# Editing a minibinder against a DUF3837 protein

The target is a bacterial DUF3837 domain-containing protein.

Target sequence: MKPKSDLSRQLYELMLQRGYEKNFCDIVTKNLNTDFTASRMIGYLYHYDHPPVEEIADEMISILSDRNRIMQKKELEETNARWNDFLLHGFNNEEEEE

Starting binder sequence: SSEEAGFTEEQRELLIALIMLIEEMMSSEDIPDEVKNLFELLLIIVRSYLNSGGSGVNSPEIIKRILRVFYRILDYMEEAEEEEKEEEEEEEEQ

All structures and binding effects here are model predictions, so experiments might tell a different story.

## Helix 2 and the target's nonpolar side chains

The first design makes the binder edit Ile45Leu, and predicted affinity decreases sharply. Ile45, in helix 2, rests against the target's Phe24, Val53 and Glu54; with leucine, the model cannot place the binder reliably. The two residues are equal in size but branch at different carbons, which suggests that shape matters here as well as hydrophobicity.

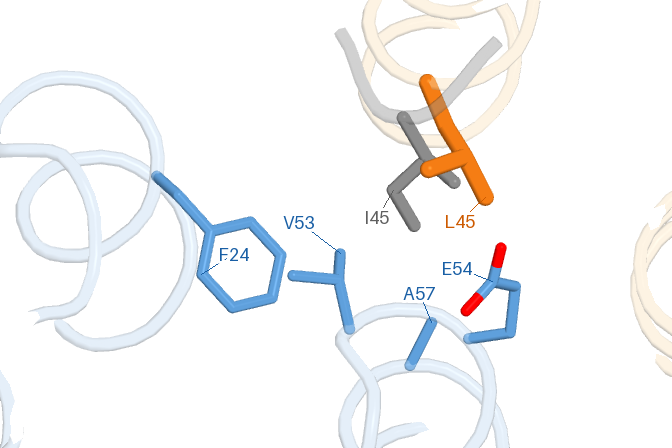
Ile45Leu beside target Phe24, Val53, Glu54 and Ala57, with the old side chain gray, the new one orange and target residues blue. In every panel, a dashed line is a polar contact in that particular model; the text follows the consensus of the predictions, so the two can differ.

Ile44Phe leaves predicted affinity about the same. The ring keeps isoleucine's contacts with target Asn23 and Ile27 and adds Phe24. Contacts elsewhere come and go, with binder Asn37 losing its hydrogen bond to target Asn31, so the changes may cancel. The starting binder remains the parent sequence.

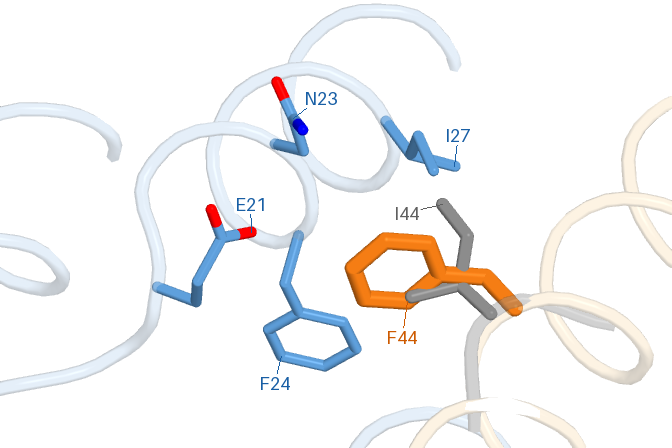
Ile44Phe with target Glu21, Asn23, Phe24 and Ile27.

Leu38Ile is predicted to strengthen binding. Leucine lies against target Met60 and Ile61, and isoleucine extends this nonpolar contact to Leu64. Nearby, binder Asn37 trades its side-chain contact with target Asn31 for a backbone hydrogen bond and also bonds to Lys30, which now forms a salt bridge with binder Glu40. The different branching may seat helix 2 more snugly. This design becomes the parent sequence.

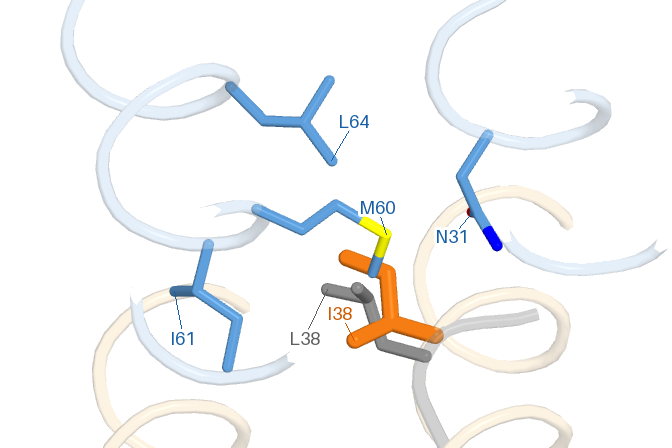
Leu38Ile with target Asn31, Met60, Ile61 and Leu64.

## Helix 3 and the region around target Ile61

With Glu88Leu, predicted affinity hardly moves. Neither residue makes a lasting target contact from this position late in helix 3, so the new hydrophobic side chain has no evident partner. The edit is not kept.

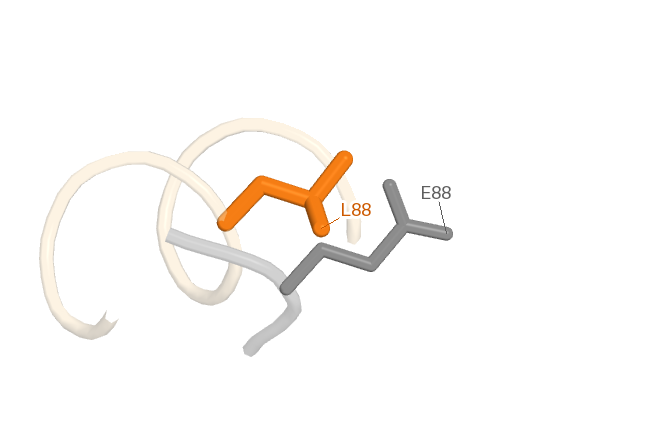
Glu88Leu, with the old binder laid onto the new pose and no target residue near enough to draw.

Tyr76Met is predicted to weaken binding greatly. Tyrosine does double duty, lying against target Ile61, Leu64 and Ser65 while hydrogen bonding to Arg67 and Asn68. Methionine, lacking both ring and hydroxyl, only grazes that surface and loses the bonds. The links from binder Asn37 and Glu40 to target Lys30 also disappear. The site seems to want a broad side chain with a polar tip.

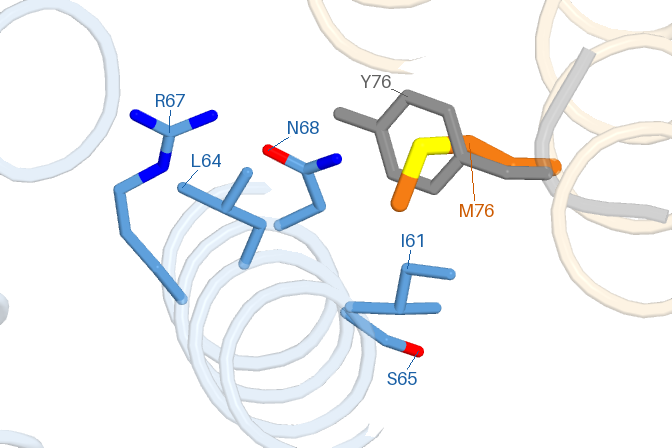
Tyr76Met with target Ile61, Leu64, Ser65, Arg67 and Asn68.

The Arg72Trp/Tyr76Asn/Glu83Ser design is far inferior by the score, and its pose is uncertain. In the parent sequence, Arg72 forms a salt bridge with target Asp58, hydrogen bonds to Ser62 and leans on Ile61, whereas Glu83 only brushes Asn68 and Gln72. Tryptophan cannot supply arginine's charge, and asparagine lacks tyrosine's reach. Either could be costly, but their effects cannot be separated.

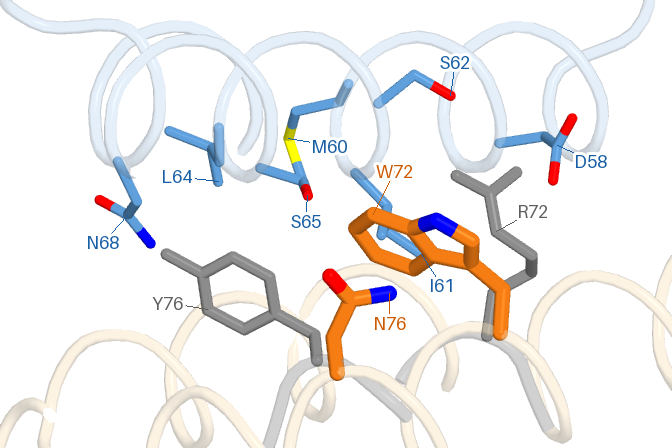
Arg72Trp and Tyr76Asn, laid onto the earlier pose, with target Asp58, Ile61, Ser62, Leu64, Ser65 and Asn68.

Ile73Leu makes the binder less likely to bind, by the model. Isoleucine sits against target Ile61, which leucine scarcely reaches. Binder Tyr76 also loses its hydrogen bond to target Arg67, and the Asn37 backbone bond and Glu40 salt bridge vanish. The parent sequence stands.

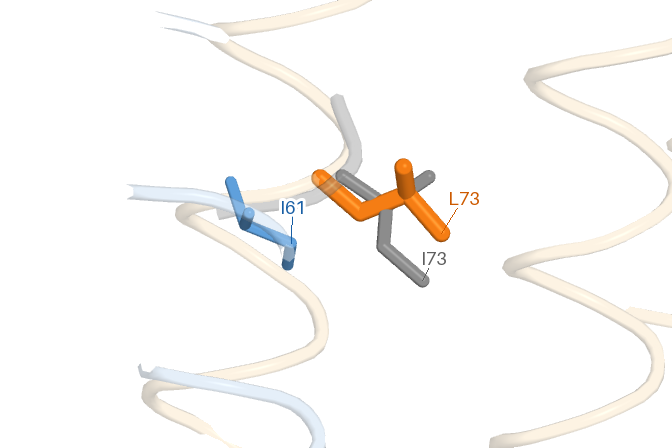
Ile73Leu with target Ile61.

At the same position, Ile73Ala leaves predicted affinity essentially unchanged. Alanine also gives up most of the contact with target Ile61, along with the same Asn37 and Glu40 links, so those losses alone cannot explain the leucine result. Here Tyr76 keeps its bond to target Arg67, and Asn37 regains a side-chain bond to Asn31. Perhaps leucine disturbs its neighbors in a way that a small residue does not. Ile73 stays.

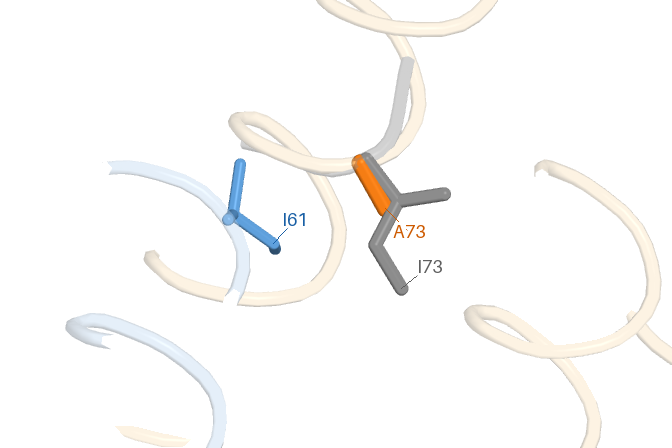
Ile73Ala with target Ile61.

## The inner face and flanks of helix 2

Predicted affinity decreases steeply with Leu41Lys/Ile45Ala/Ile66Lys, and no dependable pose emerges. Leu41 normally nestles among target Phe24, Ile27, Val28, Ala57 and Met60, a greasy setting in which a lysine charge would be costly to bury. Alanine removes most of the side chain at 45. Ile66 has no lasting target contact, though lysine there could affect the binder's own fold. The loss cannot be assigned to one edit.

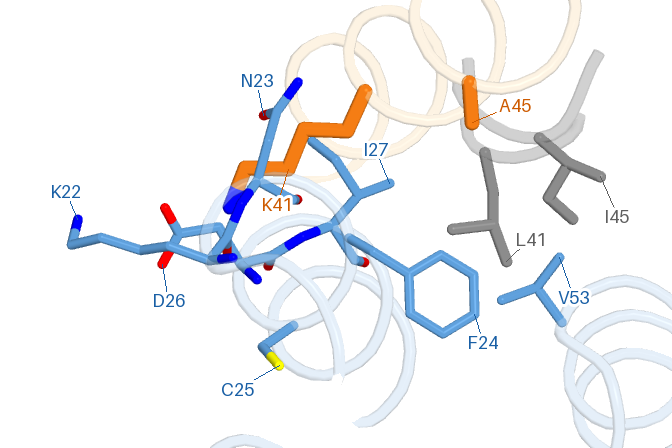
Leu41Lys and Ile45Ala, laid onto the earlier pose, with target Asn23, Phe24, Ile27 and Val53.

Ile38Tyr is predicted to diminish binding severely. Isoleucine fits against target Met60, Ile61 and Leu64, but with tyrosine the model finds no convincing arrangement of the complex. A long, rigid ring with a hydroxyl is probably too much for this nonpolar space.

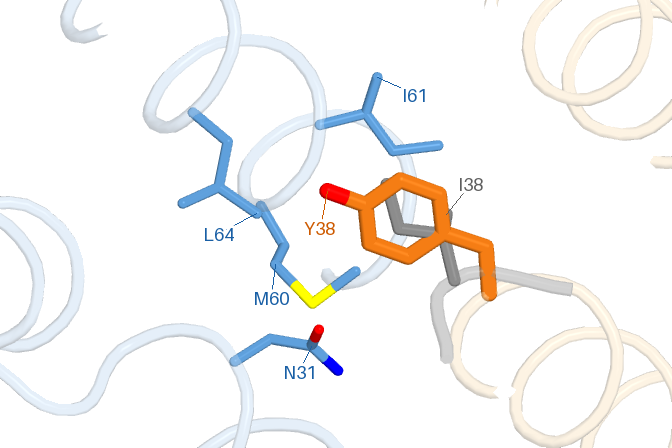
Ile38Tyr with target Asn31, Met60, Ile61 and Leu64.

Ser48Ala makes no appreciable difference to predicted affinity. Neither small side chain engages the target consistently from this part of helix 2, so the hydroxyl appears dispensable. The parent sequence still carries only Leu38Ile.

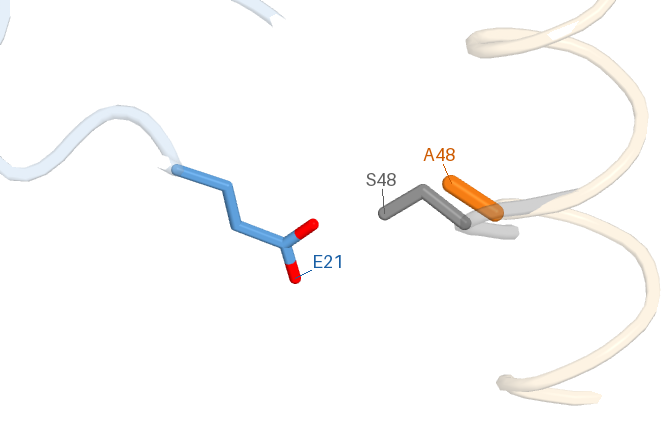
Ser48Ala near target Glu21.

## Charged contacts and the rim of the interface

Ile45Asn/Arg65Lys/Arg68Lys is far less likely to bind, by the model, which cannot settle on a pose. In the parent sequence, Arg65 forms salt bridges with target Glu54 and Glu55, and Arg68 with Asp58. Lysine keeps the charge but offers fewer hydrogen bonds, while asparagine puts a polar group where Ile45 meets target Phe24 and Val53. The sensitivity of position 45 makes it a suspect, although this design does not isolate it.

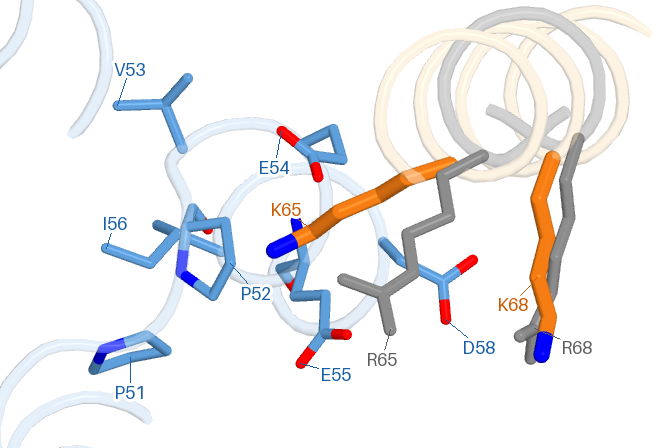
Arg65Lys and Arg68Lys, laid onto the earlier pose, near target Val53, Glu54, Glu55 and Asp58.

Leu41Val/Ile44Phe/Glu83Met is predicted to boost binding. The smaller Val41 retains contact with target Ile27 and Met60 but gives up Phe24, Val28 and Ala57. Phe44 covers Phe24 and Ile27, as isoleucine does in the parent sequence, and also reaches Glu21 and Asn23. Met83 lies along Asn68, Arg69 and Gln72, a stretch that glutamate hardly engages; even polar residues offer methylene groups for a flexible nonpolar chain to rest on.

Ile44Phe alone was neutral in the starting binder, so the gain may come from the other edits or from the combination, perhaps with valine making room for the ring. All three edits enter the parent sequence.

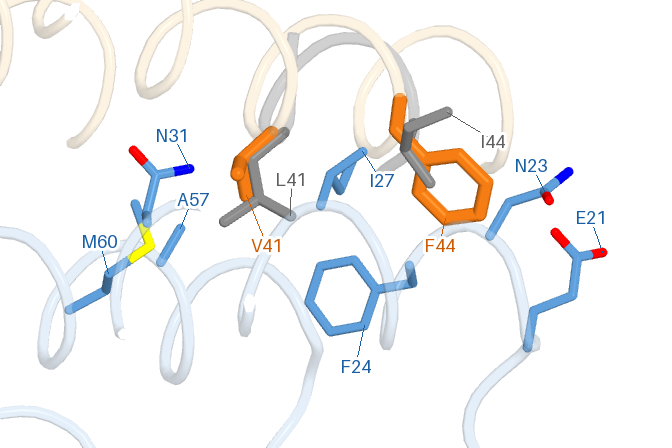
Leu41Val and Ile44Phe with target Glu21, Asn23, Phe24, Ile27, Ala57 and Met60.

The Asn37Gly/Gly53Asp/Glu84Val design is level with the parent sequence by the score. Glycine preserves the backbone hydrogen bond to target Asn31, which needs no side chain, but target Lys30 loses its links to both position 37 and Glu40. Binder positions 53, in a loop, and 84, in helix 3, have no persistent target contacts before or after. The Lys30 links thus seem to contribute little. These edits are set aside.

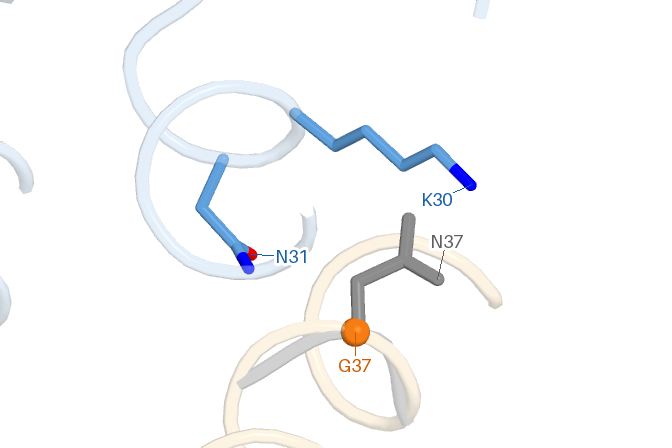
Asn37Gly with target Lys30 and Asn31.

Glu34Trp/Glu40Trp/Arg68Lys is predicted to weaken binding substantially. The glutamates lose their salt bridges, Glu34 to target Arg67 and Glu40 to Lys30, and the tryptophans merely skim Asn31 and Ile27, respectively. Binder Ile38 also slips off target Ile61, and Phe44 off Asn23. Lys68 keeps the salt bridge to Asp58, so the bulky rings and lost negative charges are the likelier causes.

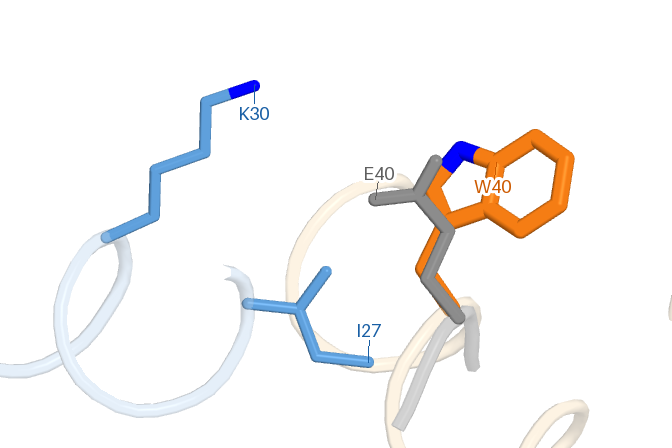
Glu40Trp with target Ile27 and Lys30.

## Around target Ile61 and the ends of helix 3

With Ile38Met/Arg72Tyr/Ile73Phe, predicted affinity decreases drastically, and the binder's placement becomes unreliable. All three original residues touch target Ile61, so new rings and a longer chain may crowd one another there. Tyrosine also cannot reproduce the salt bridge from Arg72 to target Asp58. Any of these changes could contribute.

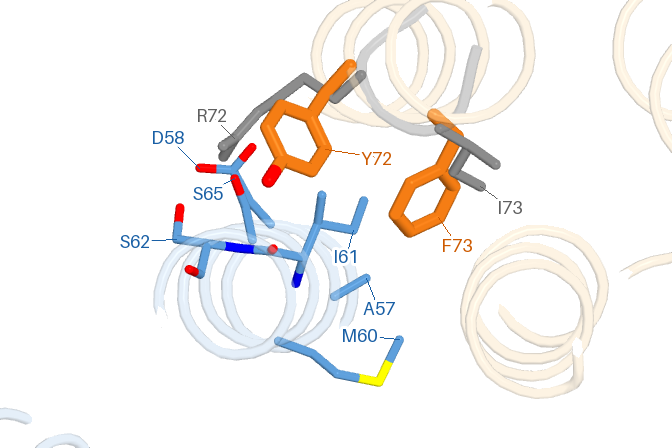
Arg72Tyr and Ile73Phe, laid onto the earlier pose, with target Ala57, Asp58, Met60, Ile61, Ser62 and Ser65.

Ser59Ala has little effect on predicted affinity. The position lies early in helix 3, and neither serine nor alanine holds a contact with the target. The parent sequence is unchanged.

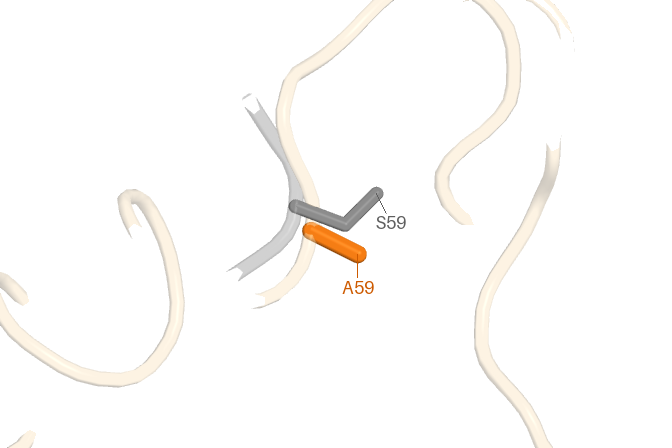
Ser59Ala, with no target residue near enough to draw.

Ile38Leu/Glu79Pro/Glu87Asp is inferior by the score. Leu38 keeps target Ile61 and Leu64 but loses Met60. Proline removes the hydrogen bond from Glu79 to target Ser65 and may distort helix 3, where Tyr76 loses its bond to target Arg67 and Met83 its contact with Asn68. Asp87 avoids the like-charge approach of Glu87 to target Glu75, but any benefit is outweighed. The result agrees with the earlier preference for Ile38 without testing it alone.

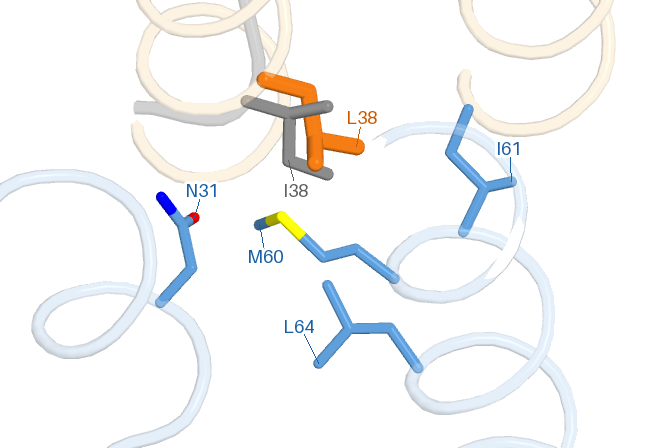
Ile38Leu with target Asn31, Met60, Ile61 and Leu64.

## What the target wants

The best design overall carries Leu38Ile/Leu41Val/Ile44Phe/Glu83Met. It is superior to the starting binder by the score, and its interface is predicted with confidence.

Final binder sequence: SSEEAGFTEEQRELLIALIMLIEEMMSSEDIPDEVKNIFEVLLFIVRSYLNSGGSGVNSPEIIKRILRVFYRILDYMEEAEEMEKEEEEEEEEQ

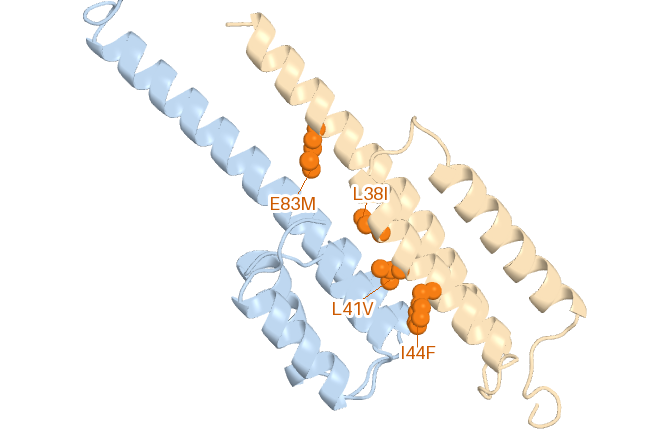
The final complex, with the target pale blue, the binder pale orange and side chains that differ from the start shown as orange spheres.

The predictions favor a closely fitted nonpolar face on binder helix 2. Isoleucine is preferred at 38, against target Met60, Ile61 and Leu64, and at 45, against Phe24 and Val53; even leucine fares worse at both. Val41 and Phe44, around target Ile27, are favored as a set with Met83 on helix 3.

On helix 3, the predictions favor Tyr76 for its combination of ring contact and hydrogen bonding. They also support keeping positive charges at 65, 68 and 72, facing target Glu54, Glu55 and Asp58, and Glu34 opposite Arg67, although these positions were only edited alongside others. Positions 48, 59 and 88 tolerate the edits tried, as does 73 with alanine, though not with leucine.

The changes to avoid, by the model, are a large ring at 38, reshaping Ile45 and replacing Tyr76. Less certainly, the predictions also argue against polar or charged residues at 41 and 45, aromatic residues in place of salt bridges, and proline within helix 3.